Designing a nanobody against a bacterial response regulatory domain

The binder covers a patch of helices and loops, along with part of a proline-rich tail, on a response regulatory domain-containing protein from Pseudomonadota. The binder is a nanobody, whose variable loops are CDR1, CDR2 and CDR3.

Target sequence: MTRATILVIEDDDASRQLVTYLLEAAGHRVLAAENGAVGVRIALAESPDIILCDLQMPVMNGYEVARSLRTSMLWRVVPLVAVTAFSMPGDREKALDVGFNDHLSKPITPETFVQQVEAFLGPPFNPPAEG

Starting binder: QVQLVESGGGSVQAGGSLRLSCAASGSTYNIRATGWFRQAPGKEREGVAALRRNGGITYYANSVKGRFTVSLDNAKNTVYLQMNSLKPEDTALYYCAARLIRRRPSEDPDKNYYWGQGTQVTVSA

The predicted pose of the binder on its target:
């Protein structure tokens, strides 16, 4: 069983609640932020195992989140995955350039979402009890 | 509280190898990533390599990819930097740093790191 601390940065309340519910039901600890500024603050304080971040947000957008976190080497080993409603030409390349590892398209598919997120995790930080 | 002690620095001719060690003590369970940084005289400190604790995920600066390898010995709480094919431009003071779990707000990435004192690497032509 894999348990991870997952930070979700998403300004839409319904989307944030759905993602939180799905990931918590799978046994993960979820930290939620309604904008990029709160998200960065939580990331620095809590050191999540993975960050799921919307690209288009008020106050501090997802590109700014990536730039803020990727200025420091020890944050480059944390998967940063964009969750985005729009896939315009060049959007993926722009996200990768600022430090995102990959993206997941909105609307999310509840049946596969957790598996998609877990695919970005490496071996667990807290190994299973079989040890 | 975590303490980091680097060792393994020294002088070597270009093309040689060195292995740096970063021994961690204290609340090491809280470490989530460990990495190596370096600072040459007159230059800003730059990241070299990082390793996610227990995850096997690594990151390398482009200037060292293929030449340097970061690894972890869990039994000794020690992270290594194996440096092969060394070049004069690799000359620098090398620091170990660790990112821990914290539950206090912080907007500065550097406030989440614990730093060692550094070990000198000198590569002669």
């Amino acid at each position: 069983m894999t348990r991870a601390t997952i930070l979700v940065i998403e300004d839409d309340d319904a989307s944030r609640q759905l993602v939180t519910y799905l990931l918590e039901a799978a046994g993960h600890r979820v930290l939620a932020a309604e904008n990029g500024a709160v998200g960065v603050r939580i990331a620095l304080a809590e050191s999540p195992d993975i960050i799921l971040c919307d690209l288009q947000m008020p106050v501090m957008n997802g590109y700014e989140v990536a730039r803020s976190l990727r200025t420091s080497m020890l944050w480059r080993v944390v998967p940063l995955v964009a969750v985005t409603a729009f896939s315009m030409p060049g959007d993926r390349e722009k996200a990768l350039d600022v430090g995102f590892n990959d993206h997941l398209s909105k609307p999310i598919t509840p049946e596969t979402f957790v598996q998609q997120v877990e695919a970005f995790l490496g071996p667990p930080f807290n190994p299973p009890a079989e040890g | 509280q975590v303490q980091l002690v680097e060792s393994g620095g020294g002088s070597v001719q270009a093309g040689g190898s060195l292995r740096l060690s970063c021994a961690a003590s204290g609340s090491t369970y809280n470490i989530r990533a460990t990495g190596w940084f370096r600072q040459a005289p007159g230059k800003e400190r730059e990241g070299v390599a990082a390793l996610r604790r227990n995850g096997g995920i690594t990151y390398y600066a482009n200037s060292v990819k293929g030449r340097f390898t970061v690894s972890l010995d869990n039994a000794k709480n020690t992270v290594y930097l194996q440096m092969n094919s060394l070049k004069p431009e690799d000359t620098a003071l090398y620091y170990c740093a660790a990112r821990l779990i914290r539950r206090r707000p912080s907007e500065d990435p550097d406030k989440n790191y614990y730093w060692g004192q550094g070990t000198q690497v000198t590569v002669s032509a």

Residues are numbered sequentially along each chain, without an antibody numbering scheme. All structures and changes in binding here come from computation, not measurement. Each trial edits the running best, which at first is the starting binder.

1. Binder Ala50, in CDR2, rests against target Met73. How is binding affected by A50P? Very negatively, the prediction says, and no reliable pose emerges. Proline restricts the backbone and removes an amide hydrogen, which may distort the base of this loop.

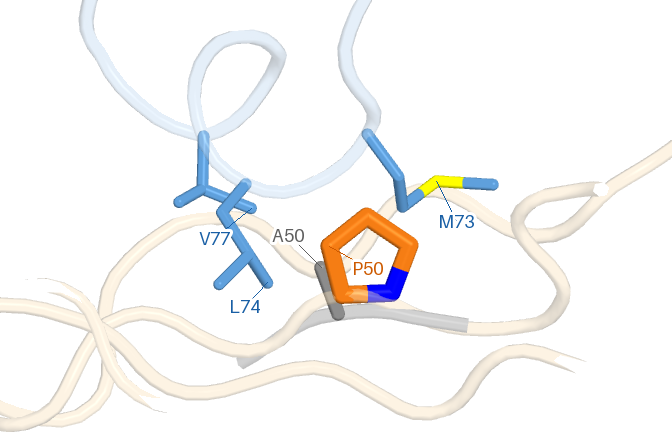
A50P, laid onto the earlier pose, near Met73, Leu74 and Val77, with the old side chain gray, the new one orange and target residues blue. Each close-up shows one of several predicted models, with close polar atoms joined by dashes; the text counts only contacts that most of the models share.

2. Binder Arg32, in CDR1, lies against target Ser47 and Phe125. Should R32K be considered a gain-of-binding variant? No, predicted binding is neutral, and the edit is not kept. Lysine still meets Ser47 and trades Phe125 for a salt bridge with target Asp49, so gains and losses may cancel.

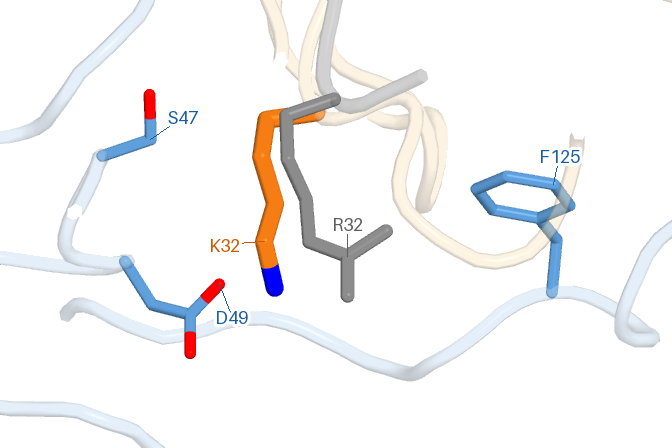
R32K with target Ser47, Asp49 and Phe125.

3. Binder Tyr29, in CDR1, only grazes target Asn126. Imagine a version that differs from the running best only by Y29N: how would its affinity compare? Predicted affinity is roughly unchanged, and tyrosine stays. Asparagine makes no lasting contact, but in this pose the ring probably had little to give up.

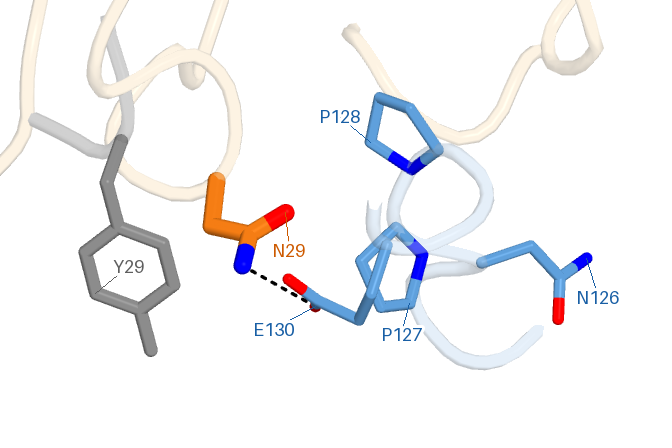
Y29N beside target Asn126, Pro127 and Pro128.

4. Binder Arg52, in CDR2, leans on target Val77 and Phe125. If R52N went into the binder, would the complex be more or less stable? More stable, as modelled, and this becomes the running best. Asparagine keeps only Val77, while binder Ala33 now meets target Leu74 and binder Arg53 forms a salt bridge with target Asp49. Removing a long, charged side chain from a largely nonpolar spot may let its neighbors settle.

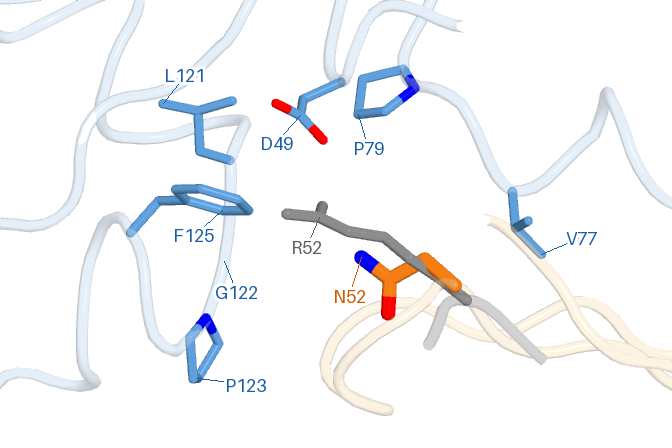
R52N with target Asp49, Val77, Pro79 and Phe125.

5. Binder Leu100, in CDR3, brushes target Ser47. What does L100D do to binding? The predicted effect is negative. Aspartate brushes Ser47 just as lightly, so contacts do not explain the loss. Repulsion from target Glu46 and Asp49 is one possibility.

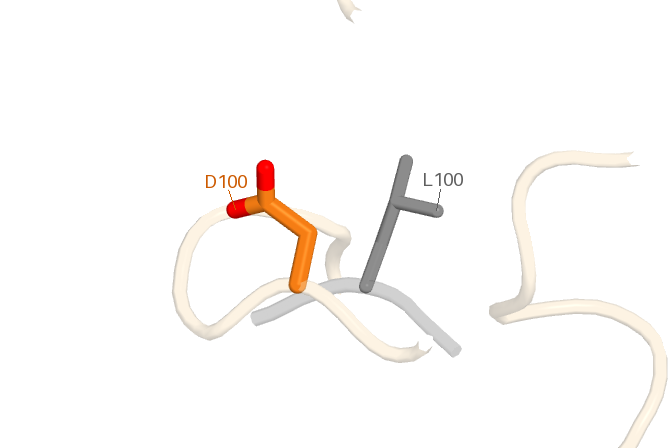
L100D, with no target residue close enough to be drawn.

6. Binder Thr58, in CDR2, hardly reaches target Val77. Does T58I count as a gain-of-binding variant? No, it is predicted to lose a great deal of binding, and its placement on the target is uncertain. So faint a contact cannot explain this; perhaps threonine helps shape the binder itself.

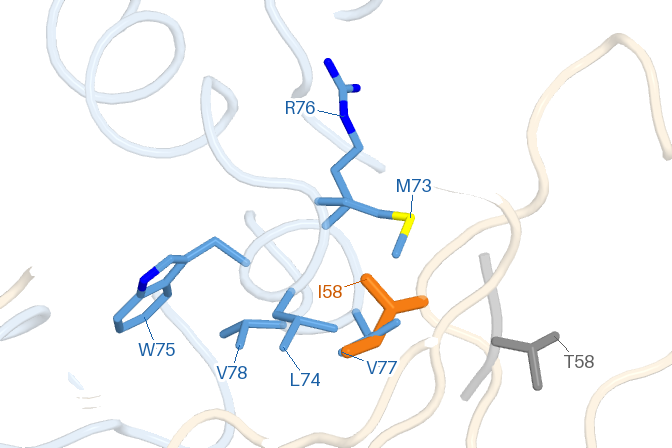
T58I, laid onto the earlier pose, near target Met73, Arg76 and Val77.

7. In CDR3, binder Arg99 lies against target Leu74 and Trp75 and hydrogen-bonds to Ser47 and the Leu74 backbone. Binder Ile101 skims target Glu46 and Ser47, and binder Asp110 hydrogen-bonds to target Ser72. How would the affinity of a version with R99L/I101F/D110E compare? Predicted affinity is higher, and all three edits enter the running best. Leu99 keeps the packing without the hydrogen bonds, Phe101 settles on Glu46, and Glu110 retains the bond to Ser72. Binder Arg32 gains a hydrogen bond to the Ser47 backbone. Leucine plausibly suits its nonpolar neighbors, but no edit can be credited alone.

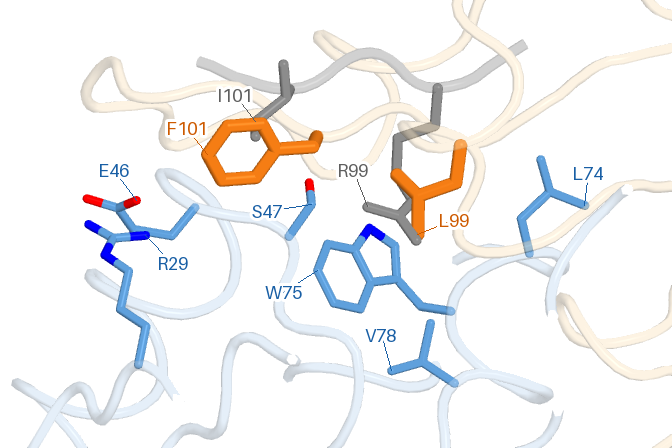
R99L and I101F with target Glu46, Ser47, Leu74 and Trp75.

8. Binder Gly35, in CDR1, grazes target Met73 and Leu74; binder Asn54, in CDR2, rests on target Gly122; and binder Pro105, in CDR3, brushes target Ala45. Would G35P/N54Y/P105F make the complex more or less stable? Much less stable, by prediction. On the target, Pro35 meets Met73, Tyr54 covers Leu121 through Pro124, and Phe105 reaches Ser47, Leu74, Trp75 and Val78. But the pose shifts, parting binder Arg32 from Ser47 and binder Ala33 from Leu74. The added bulk may displace a better fit, though no single edit can be blamed.

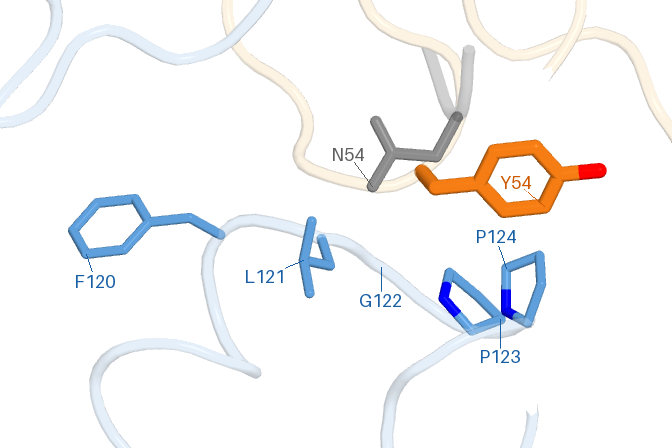
N54Y beside target Phe120 through Pro124.

9. Binder Arg102, in CDR3, lightly touches target Ala45, Glu46 and Ser47. How is binding affected by R102G? Negatively, in the model, although glycine makes a backbone hydrogen bond with Glu46 and binder Phe101 reaches target Thr5. A floppier loop, or the loss of positive charge near Glu46, may outweigh these gains.

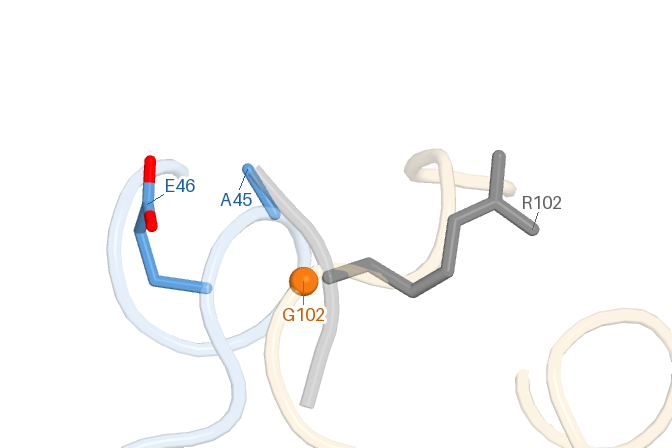
R102G with target Ala45 and Glu46.

10. Binder Gly55, in CDR2, has no lasting contact with the target. Is G55S a gain-of-binding variant? No, it is predicted to lose binding. Serine skims target Val77, Pro79 and Phe120 through Gly122, and hydrogen bonds to the target backbone appear elsewhere, but binder Arg53 loses its salt bridge with target Asp49. Glycine may permit a turn that positions this arginine.

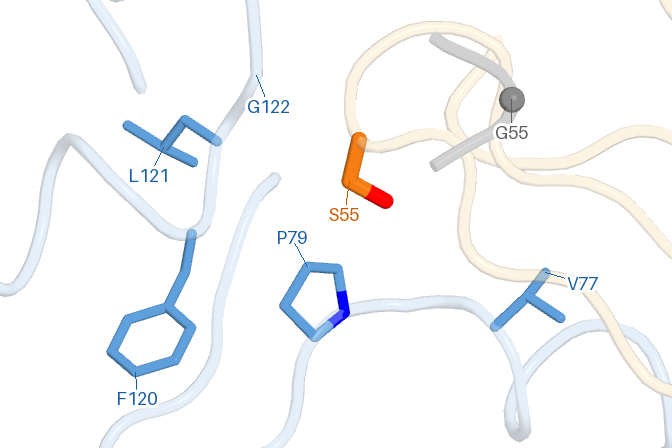
G55S, with the old binder laid onto the new pose, near target Val77, Pro79 and Leu121.

11. Binder Arg32 now lies against target Ser47 and Asp49, hydrogen-bonding to the backbone of the first and forming a salt bridge with the second. Imagine a version differing only by R32N: how would its affinity compare? Predicted affinity is far lower. Asparagine bonds to the backbone of target Ser47 and Pro48, but the salt bridge is gone. Since lysine was tolerated earlier, a long, positive side chain seems to be what matters.

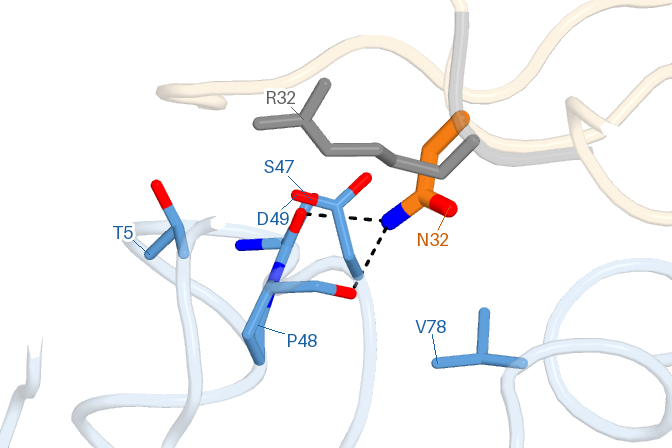
R32N with target Ser47, Pro48 and Asp49.

12. Binder Ile31, in CDR1, sits against target Phe125. With I31Y, would the complex be more or less stable? Less stable, as computed. Tyrosine only grazes Phe125, and binder Ile57 loses touch with target Asn101. The larger side chain probably cannot tuck in where isoleucine does.

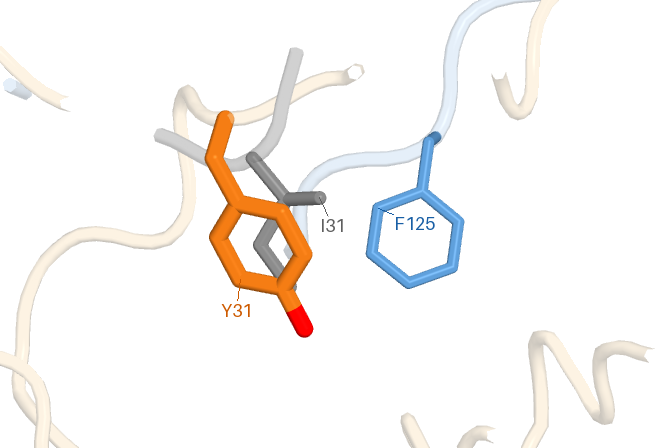
I31Y beside target Phe125.

13. Binder Leu99 nestles against target Leu74 and Trp75. How does L99I affect binding? Negatively, the prediction says. Isoleucine touches the same residues, so the contacts leave the loss unexplained. Branching closer to the backbone may fit less comfortably here.

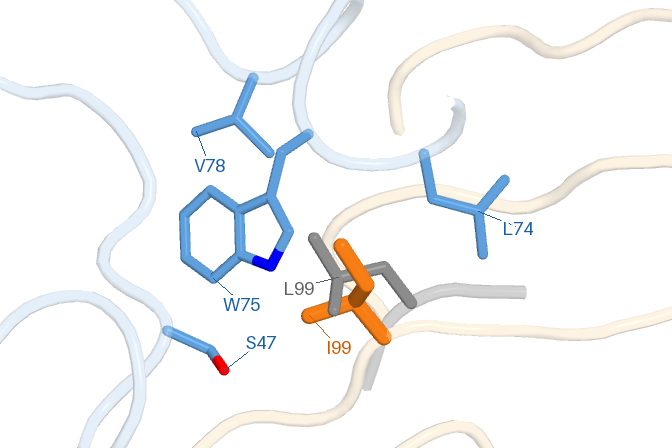
L99I with target Leu74, Trp75 and Val78.

14. Binder Gly35 grazes target Met73 and Leu74, binder Arg53 pairs with target Asp49 and rests on Pro124, and binder Glu110 hydrogen-bonds to target Ser72. Should G35R/R53H/E110L be considered a gain-of-binding variant? No, a large loss is predicted, with no dependable pose. Crowding at position 35, a weakened charge pair and a missing hydrogen bond could each contribute, but this trial cannot separate them.

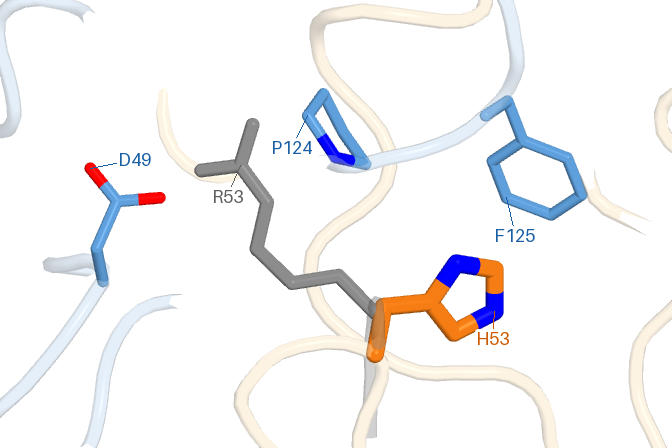
R53H, laid onto the earlier pose, near target Asp49, Pro124 and Phe125.

15. Binder Tyr59, in CDR2, lies against target Met73 and Arg76. How would the affinity of a version with only Y59F compare? Predicted affinity is comparable, and the running best stands. Phenylalanine keeps the same contacts, suggesting that the ring does the work and the hydroxyl adds little.

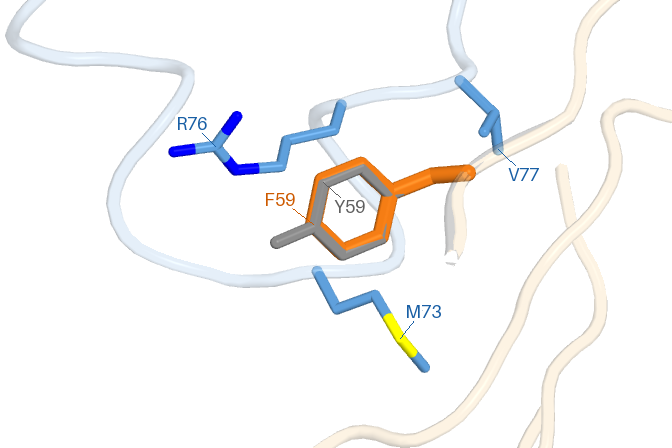
Y59F with target Met73, Arg76 and Val77.

16. Binder Asn52 rests on target Val77. If N52F went in, would the complex be more or less stable? More stable, as modelled, making this the running best. Phenylalanine spreads across target Asp49, Val77, Val78, Pro79 and Leu121. Binder Ala24 and Thr34 also meet target Phe125, and binder Thr28 hydrogen-bonds to target Asn126. The ring likely fills a mostly nonpolar hollow that asparagine left open and charged arginine suited poorly.

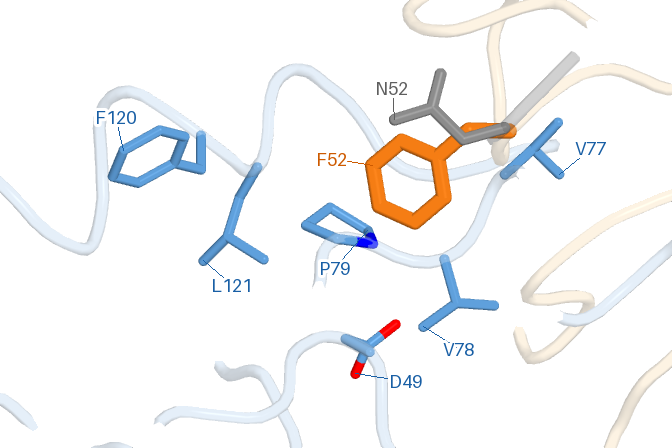
N52F with target Asp49, Val77, Val78, Pro79 and Leu121.

17. Binder Tyr29 now lies on target Pro124 and Pro128. Binder Arg32 spans target Ser47 through Asp49, keeping its hydrogen bond and salt bridge, and binder Tyr113, in CDR3, covers target Leu74 and hydrogen-bonds to its backbone and to Ser72. How is binding affected by Y29F/R32E/Y113V? Very negatively, by prediction, and no trustworthy pose is found. Glutamate would probably repel Asp49, and valine lacks tyrosine's reach and hydroxyl, but each edit's share is unknown.

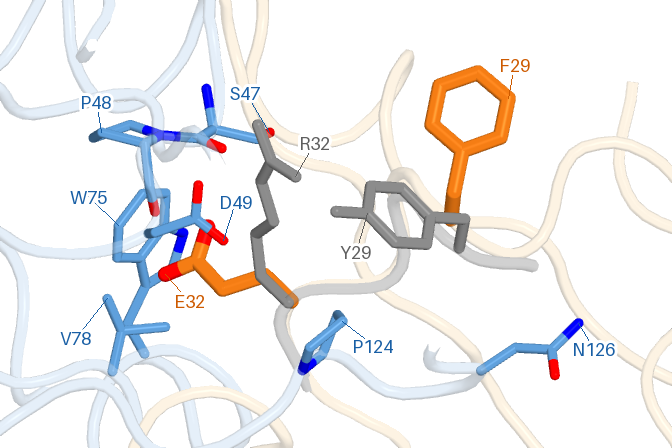
R32E and Y29F, laid onto the earlier pose, near target Ser47, Asp49, Pro124 and Asn126.

The best design overall comes from trial 16 and carries R52F/R99L/I101F/D110E. It is predicted to bind far better than the starting binder, with a confidently modelled interface.

Final binder: QVQLVESGGGSVQAGGSLRLSCAASGSTYNIRATGWFRQAPGKEREGVAALFRNGGITYYANSVKGRFTVSLDNAKNTVYLQMNSLKPEDTALYYCAALLFRRRPSEDPEKNYYWGQGTQVTVSA

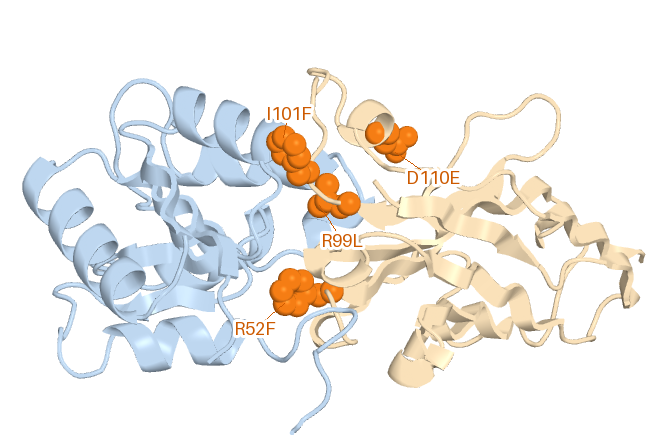
The final complex, with the target pale blue, the binder pale orange and side chains that differ from the start as orange spheres.

What does this target want? The predictions favor well-fitted nonpolar side chains over its stretch from Met73 to Pro79. In the binder, that means phenylalanine at 52, leucine rather than isoleucine at 99, and an aromatic ring at 59. Binder Phe37 and Tyr113 also cover this stretch, though neither was tested alone. Against target Phe125, the predictions prefer isoleucine to tyrosine at binder position 31.

They also favor positive charge facing target Asp49: arginine or probably lysine at binder position 32, and, on less direct evidence, arginine at 53. Binder Glu110 and Tyr113 can offer hydrogen bonds to target Ser72.

The predictions argue against proline at binder position 50, aspartate at 100 and a short, neutral side chain at 32. They favor leaving Gly55, Thr58 and Arg102 alone despite their scant contacts, and both combinations that replaced Gly35 fared very poorly. Added contacts are a poor guide to predicted binding when they come with a shifted pose or a lost charge pair with target Asp49.